User: The target is a DUF2493 domain-containing protein from Pseudomonadota.

Target sequence: MRVLVYGGRDFTRTTTAYRALDALHKKIGIDVVIEGDARGADRIAGFWARKNQIENRKFPIKQIEWNLYGAAAGPIRNQKMLDEGKPEYAVEFPGGRGTADMATRLEKAGIEIYRPLGDA

Starting minibinder: NKIDKEIDKFIKEAKKELKKEKKKGSSKEIIEFLRRILKRAKEIKKAKMDDEEKRKQIKLMAKKIQLLKKDPEYRKELKEAFKLGKRLEQ

This is the structural model for those sequences.
């Protein structure tokens, strides 16, 4: 199953995140981890995927994209993860407004979101 | 020199497109995007990067302008992203 993992840039609860991802992997089988390559939740998900020999699809925001889009760069990258990553399921870790934007896009696309640590 | 002429040509074309969009009464999000493109092109001209990298970035920006002109869905999504980006800064 292709799983998009997202959350806050200040999210640092690595051991807790690994336990949640391990449990999910046992339950549904994760074949691909899709993440935005930001610090925090994204990078934790990327490390977990590589540790478990699971394909890690990264969607970083390049410097030119920051230059052209500014604050719009995050929303554009979040939509790209949907359009190109084609997630089947999602995992949300605690975060702020950028995390909420990703959640809104996933809900609009009809993709189920698992919140192992709740909204906060 | 040769890359400078290529960048100048792109800047002239981008200015033309910005003027066209302003005349049409286009949204502030579309205007802001084109202004960011112009700002970046001017920065690239002065930048200490190799000519191949300069061409790559100019080609990317030219492609974005073509999408803006020819793809209504790209145009819509761009506007929405800029609106949301502004809200996220608040």
């Amino acid at each position: 199953m292709r799983v998009l993992v997202y959350g806050g840039r200040d999210f640092t609860r690595t051991t807790t995140a690994y336990r949640a991802l391990d449990a999910l992997h046992k339950k549904i089988g994760i074949d691909v981890v899709i993440e935005g390559d930001a610090r925090g939740a994204d990078r934790i998900a990327g490390f977990w995927a590589r540790k478990n020999q699971i394909e890690n699809r990264k969607f970083p925001i390049k410097q030119i994209e920051w230059n052209l889009y500014g604050a719009a760069a995050g929303p554009i990258r979040n939509q790209k993860m949907l359009d190109e990553g084609k997630p089947e399921y999602a995992v949300e870790f605690p975060g702020g407004r950028g995390t909420a934007d990703m959640a809104t896009r996933l809900e609009k696309a009809g993709i189920e979101i698992y919140r192992p640590l709740g909204d906060a | 020199n040769k890359i400078d002429k290529e960048i100048d040509k792109f800047i002239k074309e981008a200015k033309k497109e910005l003027k066209k969009e302003k005349k049409k009464g286009s949204s502030k999000e579309i205007i802001e995007f084109l202004r960011r493109i112009l700002k970046r092109a001017k920065e690239i001209k002065k930048a200490k990067m190799d000519d191949e990298e300069k061409r790559k970035q100019i080609k990317l920006m030219a492609k974005k302008i073509q999408l803006l002109k020819k793809d209504p869905e790209y145009r819509k999504e761009l506007k929405e992203a800029f609106k949301l980006g502004k809200r996220l800064e608040q």

Model: All structures and changes in binding discussed here are predictions, not measurements.

User: What does the binder mutant R40E/F82L do?

Model: Binder R40 rests against target I64, N67 and L68, and F82 against target Y69 and A72. The calculation strongly disfavors the pair. No reliable pose emerges, so neither swap can be singled out.

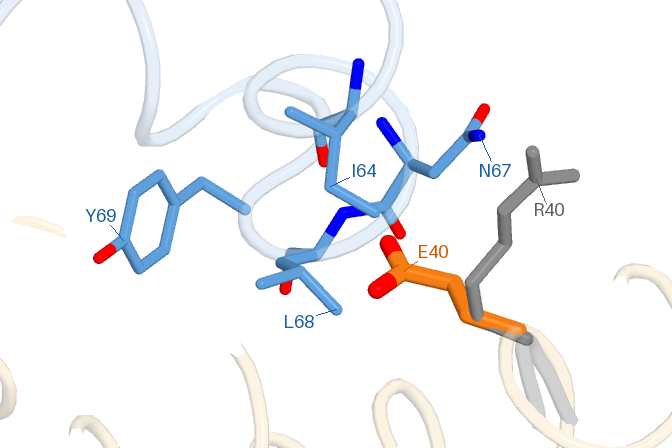
R40E is overlaid on the parent's pose near target I64, N67, L68 and Y69, with the old side chain gray, the new orange and target residues blue. Each close-up shows one of several predicted models, with close polar atoms joined by dashes; the description keeps to bonds found in a majority of the models.

User: And D4S/L88Q?

Model: Binder D4 has no lasting contact, while L88 touches target P75 and R97. This mutant comes out far behind in the prediction. S4 stays uninvolved and Q88 keeps only R97, while binder L84 loses target D101 and binder Q90 its backbone hydrogen bond to R97. Polar glutamine may cover the proline poorly.

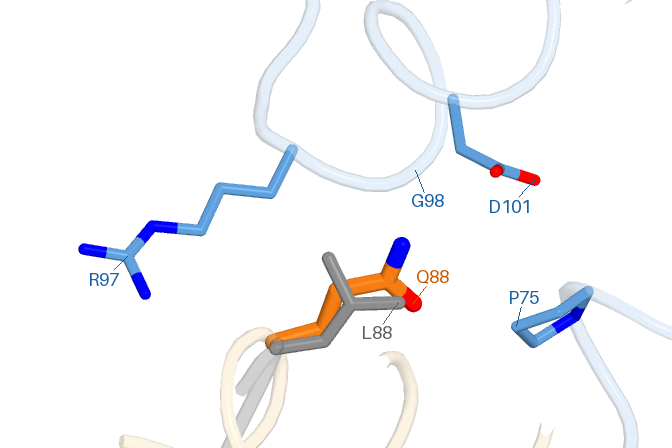
L88Q is shown with target P75, R97, G98 and D101.

User: What about D50P?

Model: Binder D50 lies in a loop without steady target contact. The prediction is essentially unchanged. Proline makes no contact either, and the starting design remains the parent sequence.

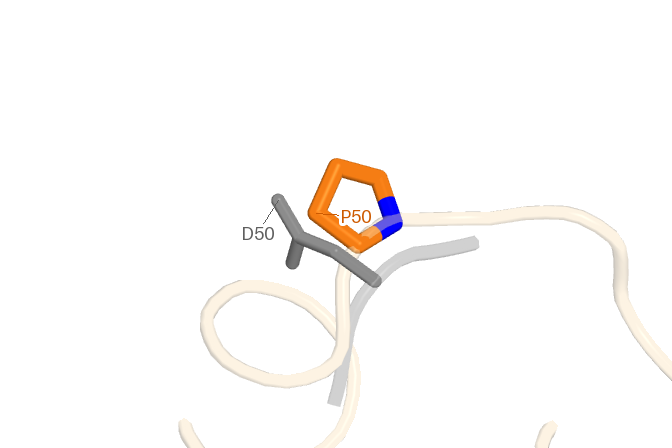
D50P is shown with no target residue close enough to draw.

User: How does L84V/L88M fare?

Model: On binder helix 4, L84 touches target P75 and D101, and L88 target P75 and R97. The pair is favored by the calculation and becomes the parent sequence. V84 keeps both partners, while M88 lies against target R97 and G98. Compact valine and flexible methionine may fit this patch better, though their effects aren't separated.

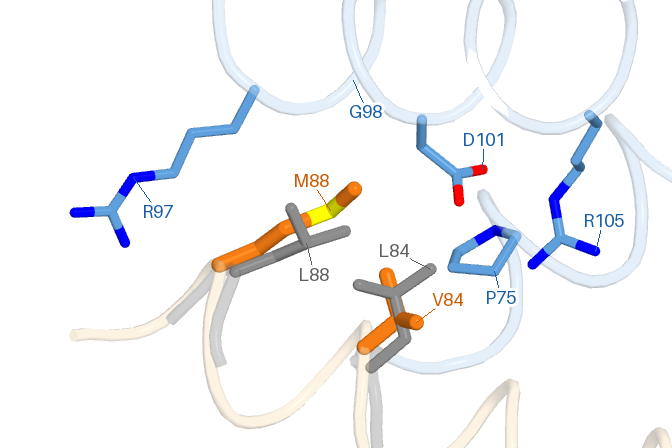
L84V/L88M is shown with target P75, R97, G98, D101 and R105.

User: What happens with R40H?

Model: R40, on binder helix 2, contacts target I64, N67 and L68. Histidine comes out ahead in the prediction and is carried forward. Its partners are the same, so contacts don't explain the gain; perhaps a compact ring settles there more easily than a long, charged chain.

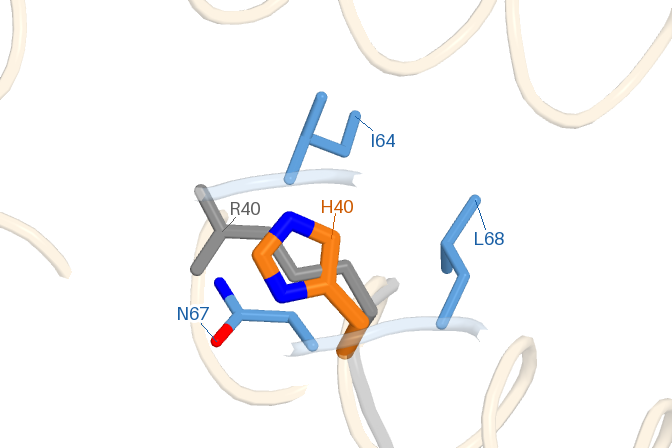
R40H appears beside target I64, N67 and L68.

User: And R36K/L60D?

Model: Binder R36 hydrogen-bonds to the target's N67 backbone and leans on its L68 and Y69, while binder L60 touches target I64. The mutant is heavily disfavored. K36 retains only L68 and D60 just grazes I64, although binder K64 gains target L68 and Y69. Losing the hydrogen bond and placing a charge beside isoleucine may both hurt.

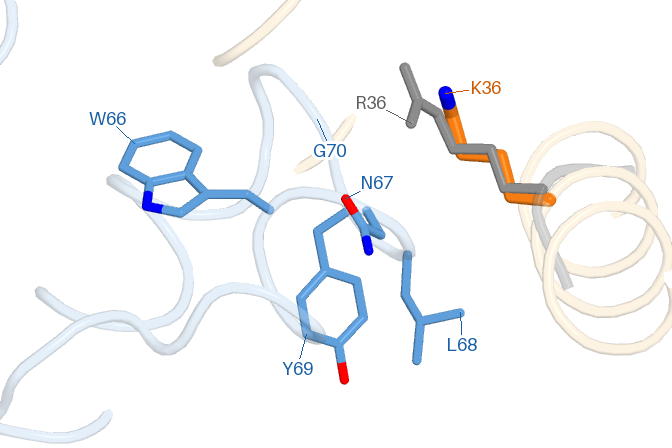
R36K is shown with target W66 through G70.

User: What about R36K/H40L/F82S?

Model: Binder R36 and H40 together cover target I64 and N67 through Y69, and F82 meets target Y69 and A72. The prediction puts this far behind. Its placement is uncertain, but removing arginine and two rings plausibly strips away too much of the interface.

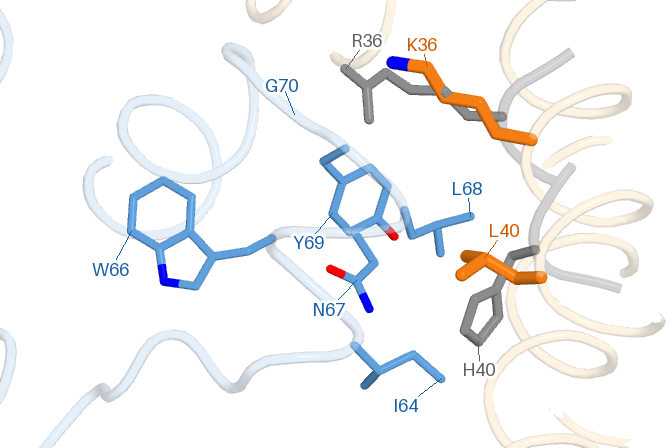
R36K/H40L is shown with target I64 and W66 through G70.

User: How about L60F/K64L/E77K?

Model: Binder L60 touches target I64, binder K64 brushes target Y69, and binder E77 sits near the like-charged target D83. This mutant comes out ahead and becomes the parent sequence. F60 spans target I64 and L68, L64 lightly touches target L68 and Y69, and K77 meets target Q79 and forms a salt bridge with D83. Wider hydrophobic coverage and turning repulsion into attraction could both contribute, even though binder M88 loses contact with target D101.

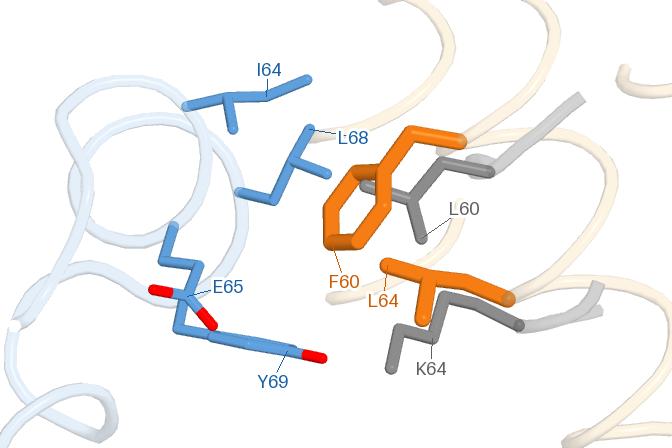
L60F/K64L appears with target I64, E65, L68 and Y69.

User: What does F60Y do?

Model: Binder F60 lies across target I64 and L68. The calculation finds little difference, so phenylalanine stays. Tyrosine keeps both contacts, suggesting that its hydroxyl adds little.

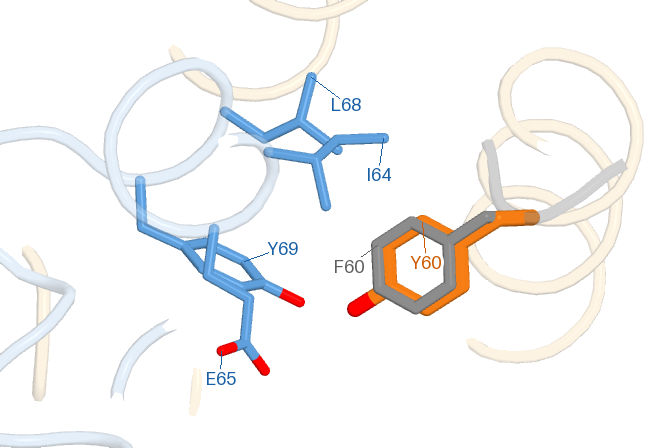
F60Y is shown with target I64, E65, L68 and Y69.

User: And K77E/V84L?

Model: Binder K77 engages target Q79 and D83, and V84 touches target P75. Reverting both is strongly disfavored. E77 keeps Q79 but pairs with target R105, which loses its salt bridge to binder E80. L84 adds target D101 and binder A81 gains target A72, but binder R36 loses target Y69 and binder Q90 its hydrogen bond. Disrupted charge pairing may outweigh the added packing.

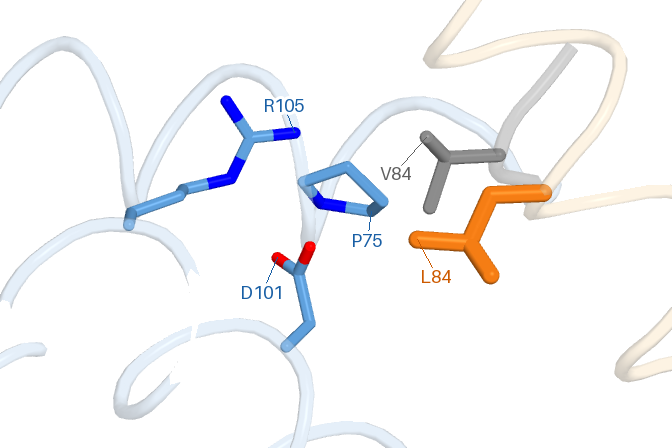
V84L appears beside target P75, D101 and R105.

User: What about R87D?

Model: Binder R87 only skims target R97. The mutant comes out level in the prediction and isn't kept. D87 makes a backbone hydrogen bond to R97, and the tolerated reversal suggests that charge matters little here.

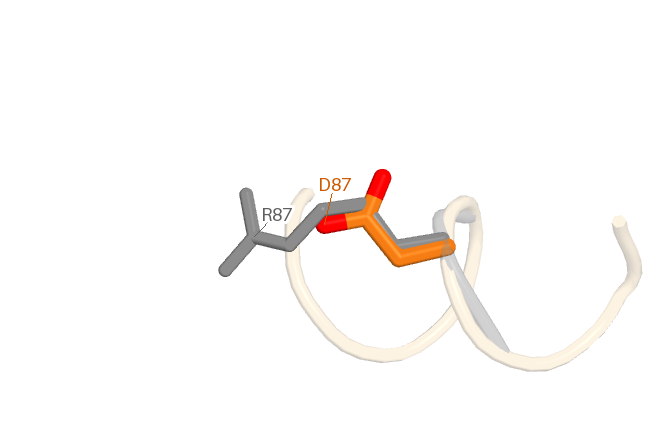
R87D is shown with no target residue near enough to draw.

User: How does L64V/Y74E/F82L fare?

Model: Binder L64 grazes target L68 and Y69, Y74 hydrogen-bonds to target Y69, and F82 contacts target Y69 and A72. The calculation disfavors this mutant. V64 stays marginal, E74 disengages and L82 keeps only A72. Some packing appears elsewhere, but binder R36 loses its hydrogen bond and Y69 contact, and binder H40 loses target I64. Uncovering Y69 is a likely cost.

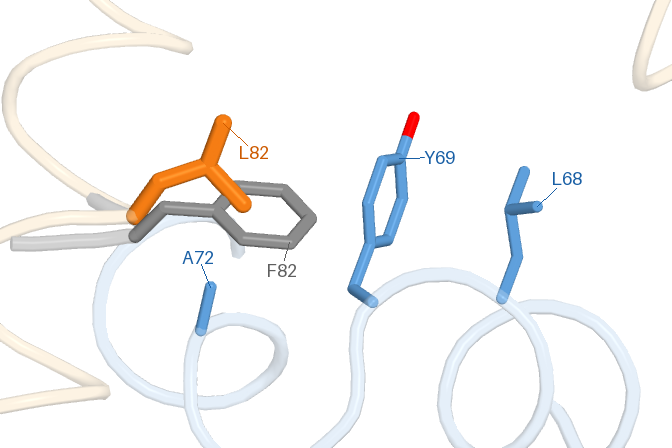
F82L is shown with target L68, Y69 and A72.

User: And I37L/F60D?

Model: Binder I37 scarcely reaches target L68, while F60 covers target I64 and L68. The pair falls behind in the prediction. L37 settles against L68, but D60 holds no contact. As with the earlier aspartate here, a short, charged side chain seems ill suited to this hydrophobic patch.

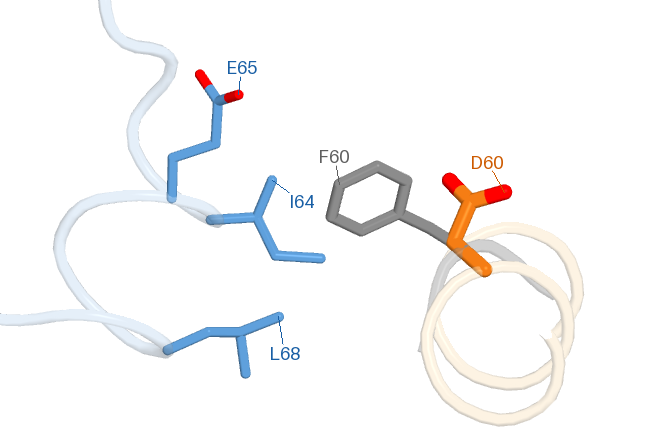
F60D appears with target I64, E65 and L68.

User: What happens with F33Y/Q57Y/A81L?

Model: Binder F33, Q57 and A81 touch target Y69, I64 and I76, respectively. The mutant is disfavored by a wide margin. Those contacts persist, L81 adds target P75 and binder M88 gains target D101, but binder Y74 loses its hydrogen bond and binder K77 both its partners. The added bulk may shift helix 4.

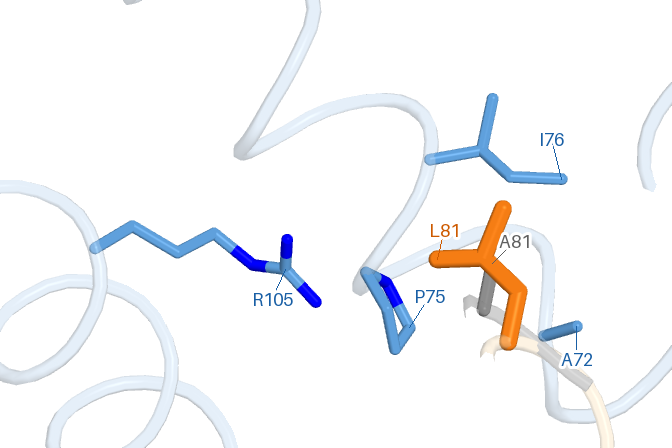
A81L is shown with target A72, P75, I76 and R105.

User: How about L64F/V84L/E89M?

Model: Binder L64 brushes target L68 and Y69, V84 meets target P75, and E89 meets target A71. This comes out far behind. F64 packs more closely, L84 adds target D101 and M89 keeps A71, yet binder E80 loses its salt bridge to target R105. Both V84L mutants share that loss, hinting that leucine crowds the pair, though neither isolates the swap.

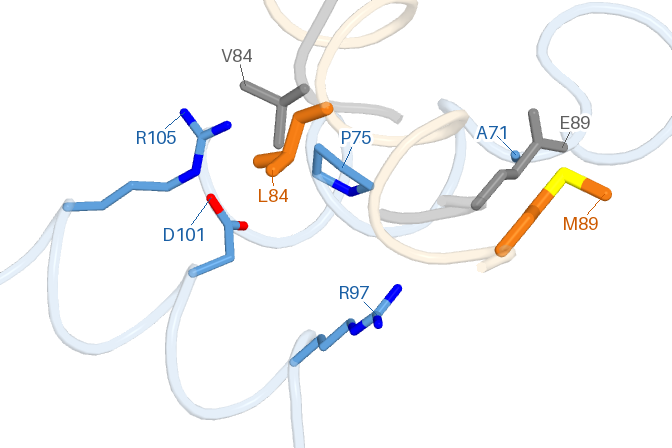
V84L/E89M appears with target A71, P75, R97, D101 and R105.

User: And H40Y/M61Y/Y74N?

Model: Binder H40 contacts target I64, N67 and L68, M61 touches target L68, and Y74 hydrogen-bonds to target Y69. The calculation strongly disfavors the combination. Y40 trades I64 for a hydrogen bond to the N67 backbone, Y61 adds I64, and N74 loses contact. Despite other gains, binder R36 loses Y69 and binder F60 loses L68. Larger rings may displace their neighbors, while asparagine seems too short.

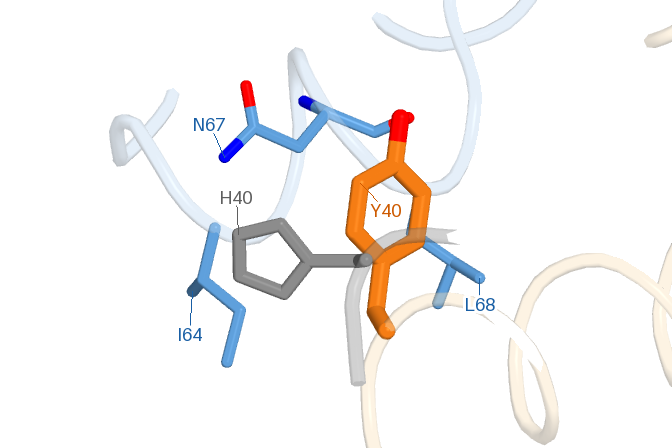
H40Y is shown with target I64, N67 and L68.

User: What does R36L/E80R/V84K do?

Model: Binder R36 holds target N67 through Y69, E80 pairs with target R105, and V84 touches target P75. The mutant lands far behind in the prediction, with no dependable pose. Leucine's side chain cannot hydrogen-bond, and the new positive charges may repel R105.

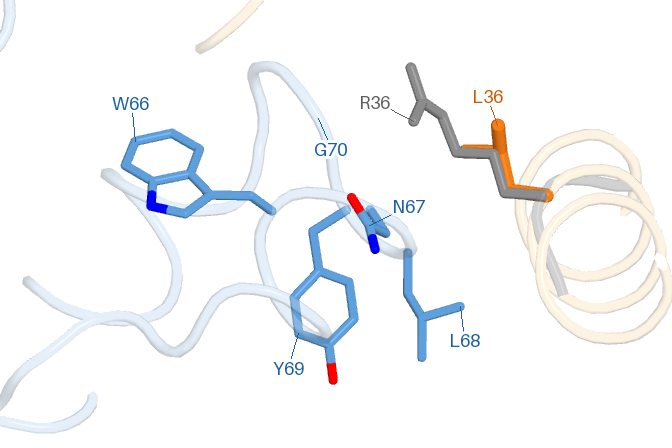
R36L is overlaid on the parent's pose near target W66 through G70.

User: Which design is best overall?

Model: The one carrying R40H/L60F/K64L/E77K/L84V/L88M, which comes out far ahead of the start in the prediction and has a confidently modelled interface.

Final sequence: NKIDKEIDKFIKEAKKELKKEKKKGSSKEIIEFLRRILKHAKEIKKAKMDDEEKRKQIKFMAKLIQLLKKDPEYRKKLKEAFKVGKRMEQ

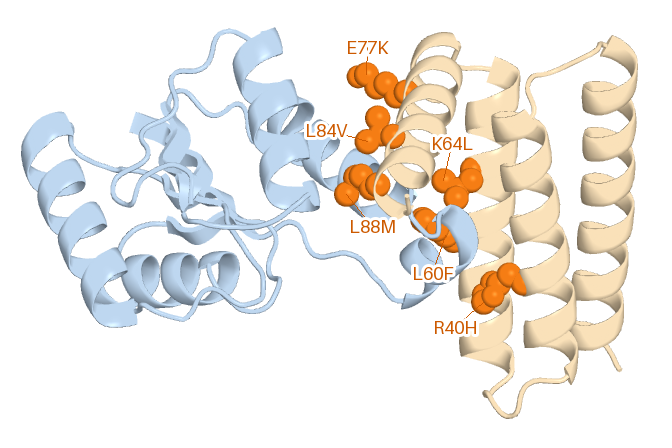
The final complex shows the target pale blue, the binder pale orange and side chains changed from the start as orange spheres.

User: What does this target want from a binder?

Model: The predictions favor enclosing target I64, L68 and Y69 with rings and hydrophobic side chains. On the binder, that means histidine at 40 and phenylalanine or tyrosine at 60, alongside F33, M61, L78 and F82, with hydrogen bonds from R36 and Y74.

Along binder helix 4, they favor a positive charge at 77 facing target D83, a negative one at 80 facing target R105, small nonpolar residues at 81 and 84, and methionine at 88. Binder positions 50 and 87 appear tolerant.

Disfavored mutants put an acid at binder 40 or 60, replace R36, Y74 or F82, enlarge 81 or 84, or put glutamine at 88. These all come from combined swaps, so each warning is an inference. Extra packing does not appear to make up for lost salt bridges and hydrogen bonds.